# Reading a nanobody interface, substitution by substitution

A histidine sits on a strand of our target, with loops and helices around it, and the starting nanobody meets it with both backbone and side chain. The target is a PH domain-containing protein from Brachybacterium sacelli, or possibly one domain of it.

Target sequence: MPSTADPQHSLFTAIDRLYDRPQPHGPYKTILTKYLAPDEIVHLAFRGNGWTFMDPMLIITDRRILRLRDLGFGKWSKRGEVAARDVLGASVNRRFLFGTVEIHLRNGQALRVQYTTDTEADTFVDGLNRLIGR

Starting nanobody: QVQLQESGGGLVQPGGSLRLSCAASGLIPGVASMSWYRQAPGKERELVATTYVLIDATQYADSVKGRFTISRDNAKNTVSLQMNSLKPEDTAVYYCNLQALRGGYFINYWGQGTQVTVSS

Predicted complex (target, then binder):
């Protein structure tokens, strides 16, 4: 069962991979304890850096996509949730100074996360599309 | 450590049916897709069918569409392949594949294979 002390939890693996190096796990532990079910597996994560004080995080799990907001000091709020079965695909929309990860949904809407610093957007989108066979 | 085991292979006449099953010896967290591959003597291993766990979607090789049906049981991480209207061209060793995605890393699990022979 996942726990706040499990250094090999798939959430922490995803965070380390996102930054291509080991990260302190403490700042992310409330995601594990507050928003994930005990047996929930994280497939992928993506960290945006929009125009808010705290950057958003997208997490794809074995059942859903979570959009979280970093409140600082190890605290996170849940800003959205989409069942994985409602996902049609994902893409990156690049502009000169920023990009947007877009997750396309069955209802015609999209979940969007902006980034201004390269944060593995292509890898995240490719991984999501592979999860759903696109 | 965790092993996949295929079952249900055998000898069958053209036009017959077989049902392959694949079972895991333990829990595989984070399964993203479950697939059947086959390899005939002297040929490359080829994809036969895939089911995607998150969206419950399936894909089939053109050569088996309409004759084969992939199905899965999420509770047990098992996958099956119903093979109808079998042809001599379907003769091959059939392999089960489960692909997990954990923390951004794909992990593949393979079975040892089960022989299917279609011959009059």
């Amino acid at each position: 069962m996942p726990s706040t002390a499990d250094p090999q939890h798939s959430l922490f693996t995803a965070i380390d991979r996102l930054y291509d190096r080991p990260q302190p796990h403490g700042p992310y532990k409330t995601i594990l304890t507050k928003y994930l079910a005990p047996d929930e597996i994280v497939h992928l994560a993506f960290r945006g850096n929009g125009w808010t004080f705290m950057d958003p995080m997208l997490i794809i799990t074995d059942r859903r996509i979570l959009r979280l907001r970093d409140l600082g000091f190890g605290k996170w709020s849940k800003r959205g949730e989409v069942a994985a079965r409602d996902v049609l695909g994902a893409s990156v929309n690049r502009r000169f100074l920023f990009g947007t990860v877009e997750i396309h949904l069955r209802n015609g809407q999209a979940l969007r996360v902006q980034y201004t610093t390269d944060t593995e957007a292509d890898t995240f989108v490719d991984g999501l599309n592979r999860l759903i066979g696109r | 450590q965790v092993q996949l085991q295929e079952s249900g292979g055998g000898l069958v006449q053209p036009g017959g049916s077989l049902r392959l099953s694949c079972a895991a010896s333990g829990l595989i967290p984070g399964v993203a897709s479950m697939s059947w591959y086959r390899q005939a003597p002297g040929k490359e291993r080829e994809l036969v069918a895939t089911t995607y766990v998150l969206i419950d979607a399936t894909q089939y090789a053109d050569s088996v569409k309409g004759r084969f049906t992939i199905s899965r049981d999420n509770a047990k991480n098992t996958v099956s392949l119903q093979m109808n209207s079998l042809k001599p061209e379907d003769t091959a060793v059939y392999y089960c594949n489960l692909q997990a995605l954990r923390g951004g890393y794909f992990i593949n699990y393979w079975g040892q294979g089960t022989q299917v022979t279609v011959s009059s």

Every structure here is computed, and every effect comes from a model's assessment of the interface, not from measurement. Numbering is sequential along each chain, with no antibody scheme.

The binder's CDR3 hydrogen-bonds through its backbone to that histidine, His43, and to the target's Val42 and Arg17, while its Leu101 lies against target His43, Leu44 and Leu131. CDR2 covers the region around target Ile132, and CDR1 reaches target Ile41. Each round starts from the best design so far, and only improvements are carried forward.

## Round 1: A32G

Q: Judge the A32G variant: does predicted binding drop?

A: Yes, steeply. The binder's Ala32, in CDR1, only grazes target Leu131, yet with glycine the model cannot place the binder reliably. So small a contact hardly explains this. Perhaps losing the methyl group loosens the loop.

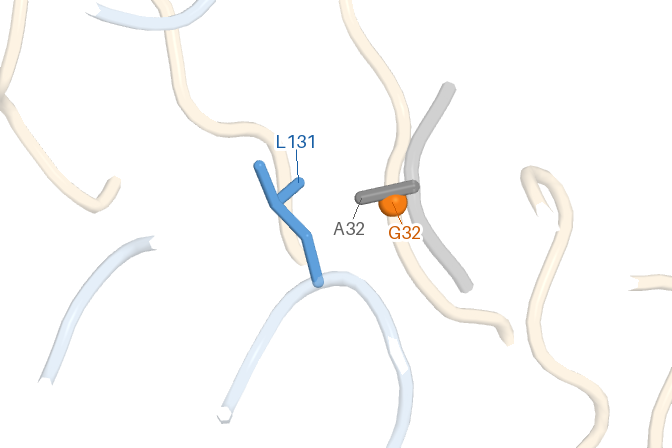
A32G beside target Leu131, with the old side chain gray, the new one orange and target residues blue. These views use one predicted model apiece and draw its polar contacts as dashes; only those that persist from model to model count as bonds in the text.

## Round 2: G103M and G104D

Q: What affinity change is expected from G103M with G104D?

A: A large decrease. In CDR3, Gly103 hydrogen-bonds backbone to backbone with target Val42, and Gly104 does likewise with His43 while also bonding to Arg17. The variant has no dependable binding pose. Side chains may obstruct so close an approach, though this pair cannot tell us which matters.

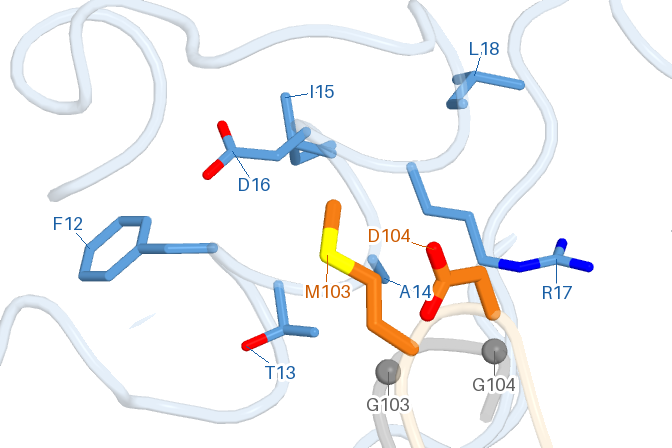
G103M and G104D laid onto the earlier pose, with target Phe12 through Leu18.

## Round 3: L54F and G103H

Q: Can you tell me whether predicted binding gets worse or better with L54F and G103H?

A: Much worse, most likely. Leu54 in CDR2 rests against target Asp62, Ala84 and Leu131, and Gly103 bonds to target Val42. With rings at both positions, the binder's placement becomes uncertain. Either could be responsible.

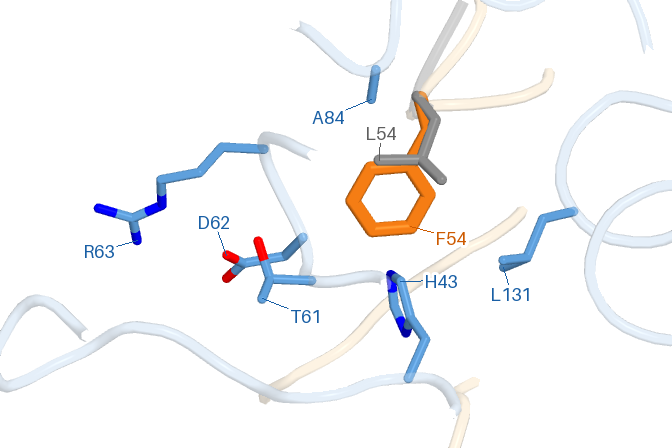
L54F laid onto the earlier pose, near target His43, Asp62, Ala84 and Leu131.

## Round 4: I55T and Y105M

Q: Would you expect I55T and Y105M to help this binder engage the target?

A: No, modelled engagement seems about the same. Threonine keeps Ile55's contact with target Ile132, and methionine lies along the helix at target Thr13 and Arg17, as Tyr105 does. Neither the full isoleucine nor the aromatic ring appears essential, but the starting design stays.

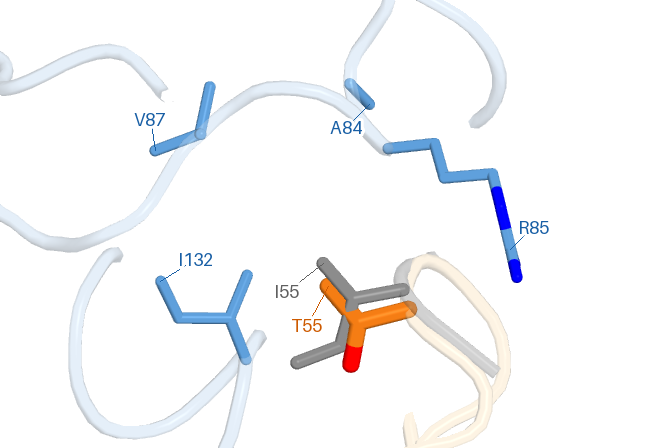
I55T with target Ala84, Arg85, Val87 and Ile132.

## Round 5: P29V and L54T

Q: Briefly: P29V plus L54T, and predicted binding?

A: The pair impairs it severely. Pro29 in CDR1 leans on target Ile41, Leu54 reaches target Ala84 and Leu131, and the variant yields no trustworthy complex. Valine gives up proline's rigidity, while threonine is shorter and more polar than leucine. We cannot separate the two.

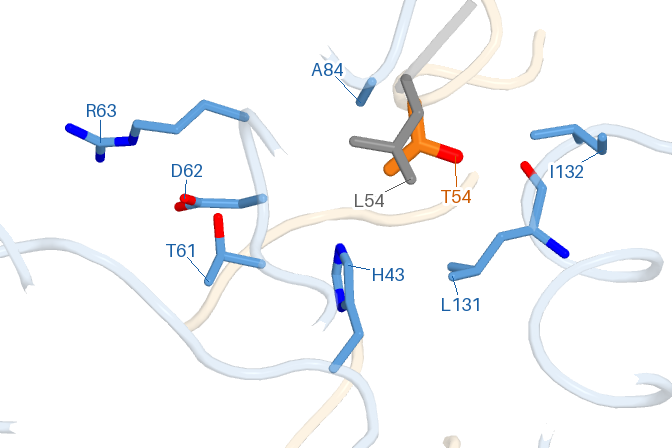
L54T laid onto the earlier pose, near target Asp62, Ala84 and Leu131.

## Round 6: I28T

Q: Judge I28T: does modelled binding drop?

A: Yes, sharply. The binder's Ile28 has no consistent target contact, yet threonine leaves the docking unresolved. Contacts do not explain this, although a hydrophobic side chain here might support CDR1 from within.

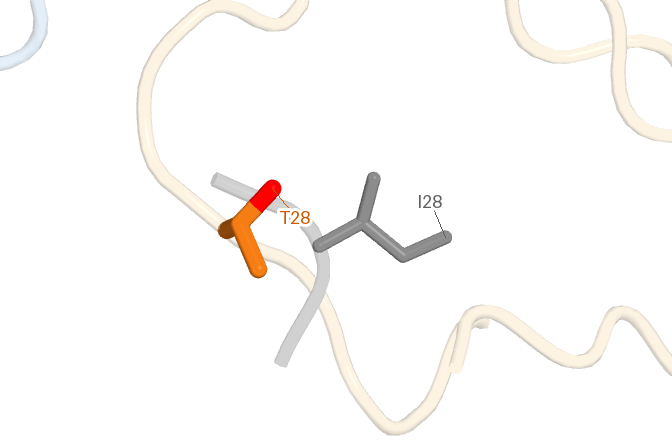
I28T laid onto the earlier pose, with no target residue close enough to draw.

## Round 7: G104D

Q: What is the expected affinity change for G104D alone?

A: A large decrease. Gly104's backbone bonds to target Arg17 and His43 give way to an uncertain pose. Aspartate might look like a partner for that arginine, but probably either lacks room or cannot adopt glycine's backbone shape. This substitution alone could account for round 2.

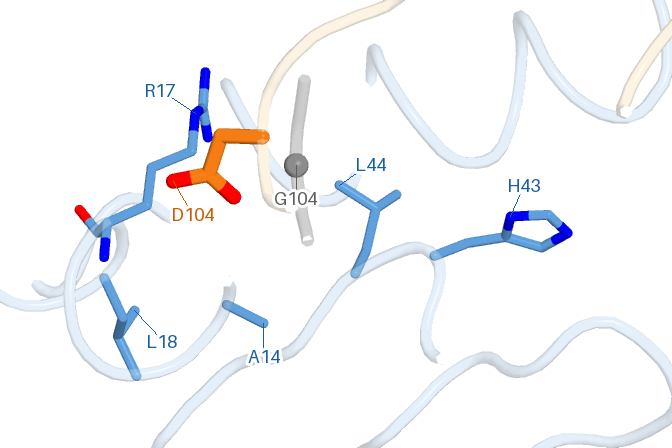
G104D laid onto the earlier pose, near target Ala14, Arg17, His43 and Leu44.

## Round 8: L54Y

Q: Is predicted binding worse or better with L54Y?

A: Most likely neither. Tyrosine keeps Leu54's contacts with target Asp62, Ala84 and Leu131, adds His43, Ile60 and Ile132, and hydrogen-bonds to the backbone of Thr61. A wider footprint need not be a better one, so leucine stays. That a ring fits here does shift suspicion in round 3 toward G103H.

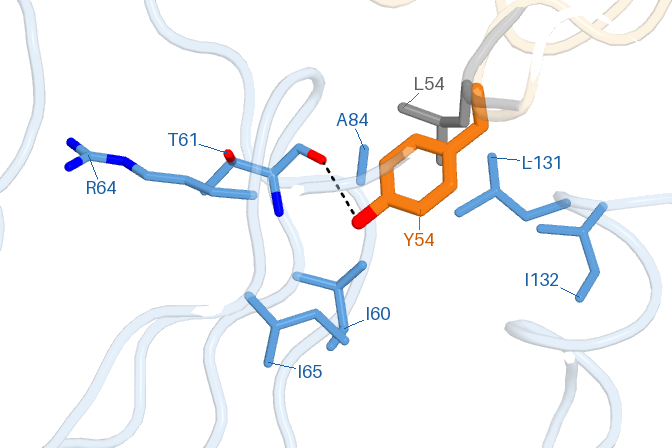
L54Y with target Ile60, Thr61, Ala84, Leu131 and Ile132.

## Round 9: G30P and G103N

Q: Would you expect G30P and G103N to help engagement?

A: No, they should hinder it greatly. Gly30 in CDR1 brushes target Ile41 and His43, Gly103 bonds to target Val42, and without these glycines the model finds no convincing arrangement. Proline restricts the backbone and asparagine needs space, so either may be at fault.

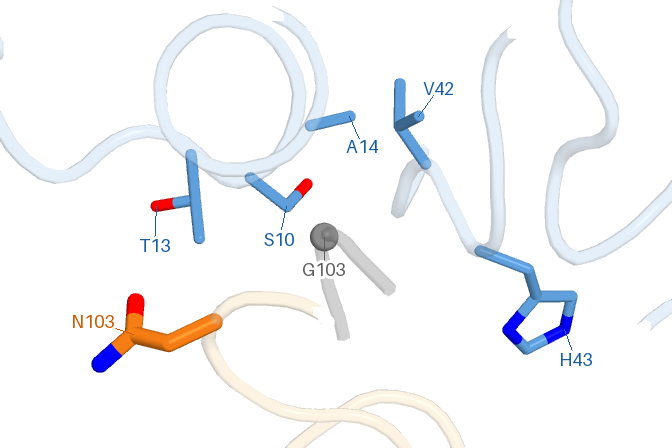
G103N laid onto the earlier pose, near target Ser10, Thr13, Val42 and His43.

## Round 10: I55L

Q: Briefly: I55L and predicted binding?

A: It impairs it. Leucine keeps Ile55's contact with target Ile132 and also meets Arg85, so no lost contact explains the decline. Isoleucine and the threonine tolerated in round 4 both branch at the beta carbon, unlike leucine, and that shape may suit CDR2.

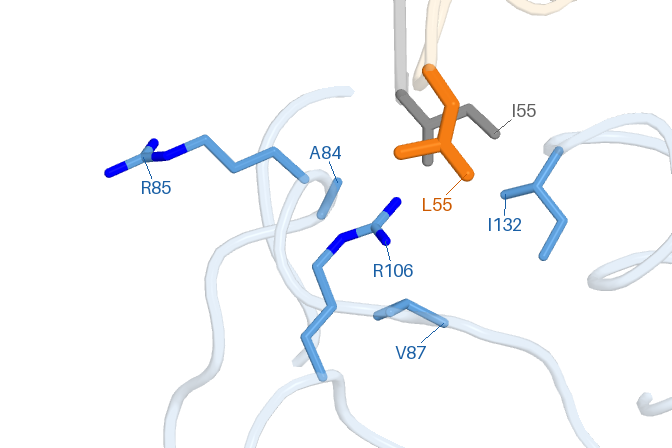
I55L with target Ala84, Arg85 and Ile132.

## Round 11: P29D

Q: Judge P29D: does computed binding drop?

A: Yes, heavily. Pro29 offers a nonpolar ring to target Ile41, and with aspartate no reliable pose emerges. A charge is a poor match for isoleucine, but valine also featured in a steep decline, so proline's hold on the loop may matter too.

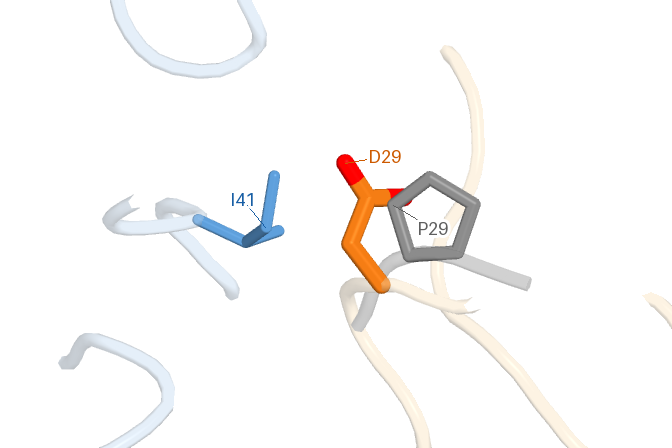
P29D laid onto the earlier pose, beside target Ile41.

## Round 12: G30I and Y105G

Q: What affinity change is expected from G30I with Y105G?

A: A large decrease, with the binder's position left in doubt. Isoleucine adds bulk where Gly30 skims target Ile41 and His43, while glycine removes the side chain covering target Thr13 and Arg17. Crowding, lost packing or both could be the cause.

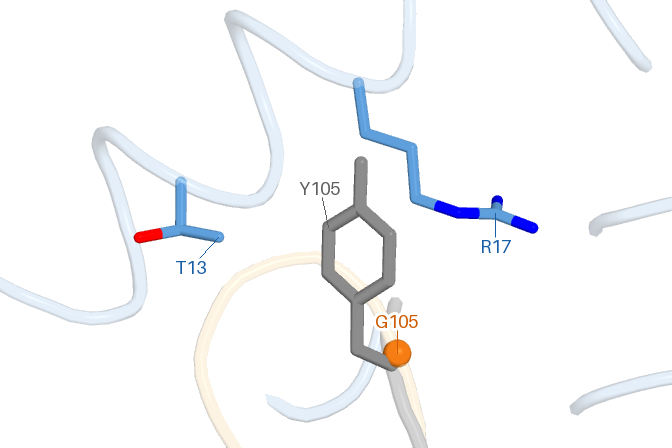
Y105G laid onto the earlier pose, beside target Thr13 and Arg17.

## Round 13: G30M

Q: Can you tell me whether G30M makes predicted binding worse or better?

A: Far worse, most likely. Gly30's light touch on target Ile41 and His43 is replaced by no settled pose at all. Even flexible methionine is not tolerated. Together with the proline and isoleucine variants, this suggests a need for glycine's small size or backbone freedom.

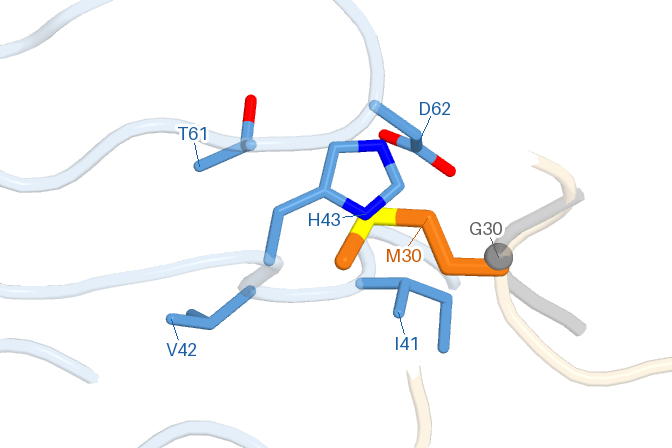
G30M laid onto the earlier pose, near target Ile41, His43 and Asp62.

## Round 14: Y52D

Q: Would you expect Y52D to help the binder engage?

A: No, it should hinder engagement badly. Tyr52 in CDR2 spreads over target Ile132 and Gly133, whereas the aspartate variant cannot be docked with confidence. A short, charged side chain presumably cannot cover this largely nonpolar patch.

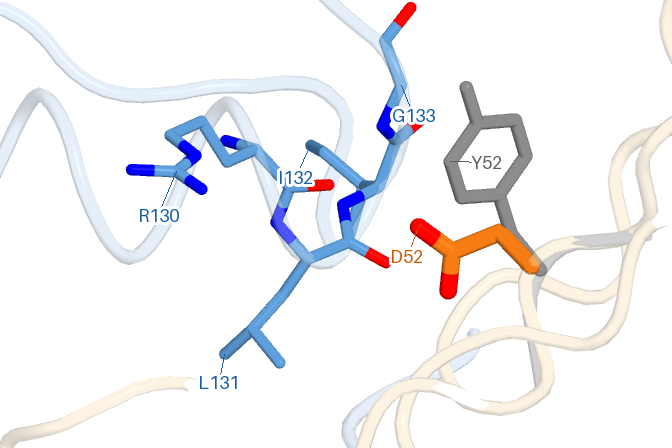
Y52D laid onto the earlier pose, with target Arg130 through Gly133.

## Round 15: F106W

Q: Briefly: F106W and predicted binding?

A: It improves it. Phe106 in CDR3 lies against target Arg130, and tryptophan keeps that contact while reaching Leu131. The binder's Gln99 also gains a hydrogen bond to Arg130. The larger ring plausibly covers this helix better and may help position the arginine. F106W is carried forward.

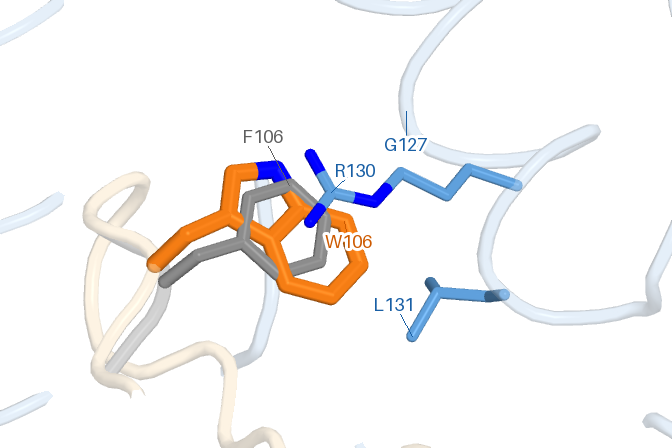
F106W with target Gly127, Arg130 and Leu131.

## Round 16: Q99D and R102F

Q: Judge Q99D with R102F: does predicted binding drop?

A: No, it climbs. Aspartate turns Gln99's hydrogen bond with target Arg130 into a salt bridge. Arg102, also in CDR3, only skirts target Ile41, Val42 and His43, whereas phenylalanine settles against Ser10, Thr13 and Ile41. The binder's Trp106 now meets target Gly127 as well. Charge pairing and ring packing could each contribute, and neither is tested alone. Both substitutions join the best design so far.

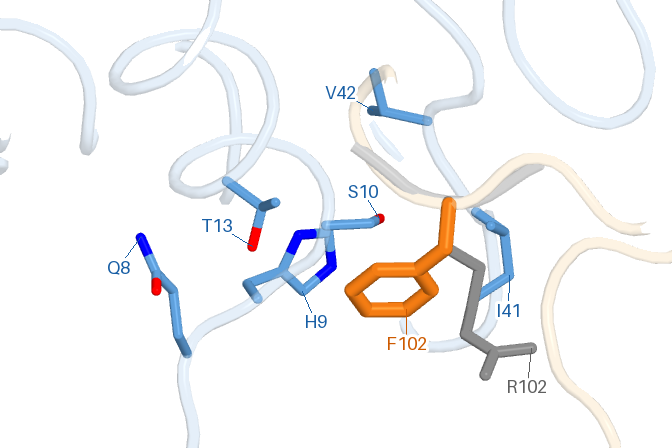
R102F with target Ser10, Thr13, Ile41 and Val42.

## Round 17: L54V and F102V

Q: What is the expected affinity change for L54V with F102V?

A: A large decrease. Val54 still touches target Ala84 and Leu131 but loses Asp62, and Val102 keeps target Ser10 and Ile41 but loses Thr13. Shorter side chains seem to leave the surface underfilled, though we cannot apportion the loss. Neither is kept.

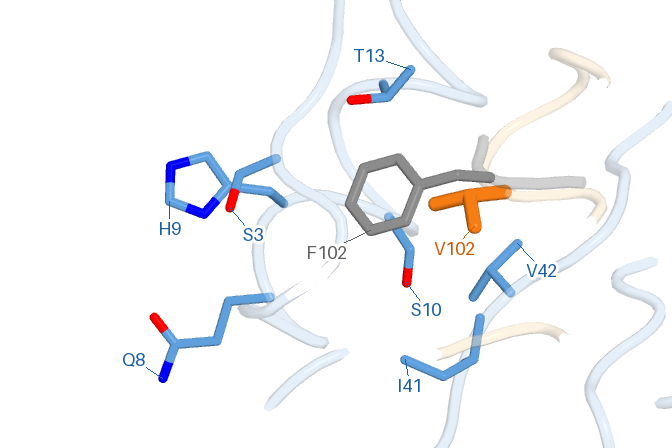
F102V with target Ser10, Thr13, Ile41 and Val42.

## What this target asks of a binder

The best design overall is that of round 16, carrying Q99D, R102F and F106W. Its modelled interface is confident, and it is predicted to bind far better than the starting nanobody.

Final nanobody: QVQLQESGGGLVQPGGSLRLSCAASGLIPGVASMSWYRQAPGKERELVATTYVLIDATQYADSVKGRFTISRDNAKNTVSLQMNSLKPEDTAVYYCNLDALFGGYWINYWGQGTQVTVSS

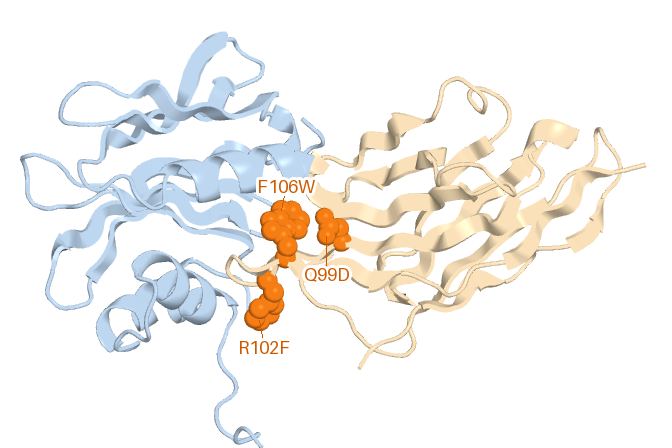
The final complex, with the target pale blue, the binder pale orange and side chains that differ from the start as orange spheres.

The predictions favor a CDR3 whose backbone lies close against target Val42 and His43, with Leu101 covering nearby nonpolar surface. Keep Gly104, and probably Gly103, although it is never changed alone. Around target Arg130 and Leu131, they favor tryptophan at binder position 106. They also favor the pairing of an acid at 99, facing Arg130, with an aromatic ring at 102, against target Ser10, Thr13 and Ile41. Position 105 appears to accept tyrosine or methionine along target Thr13 and Arg17.

In CDR2, the predictions favor Tyr52 over target Ile132 and Gly133, leucine or tyrosine at 54, and a beta-branched residue at 55. In CDR1, they favor leaving Ile28, Pro29, Gly30 and Ala32 intact, however modest their contacts.

Avoid aspartate at binder positions 29, 52 and 104, bulk in place of the interface glycines, and shortening 54 and 102 together.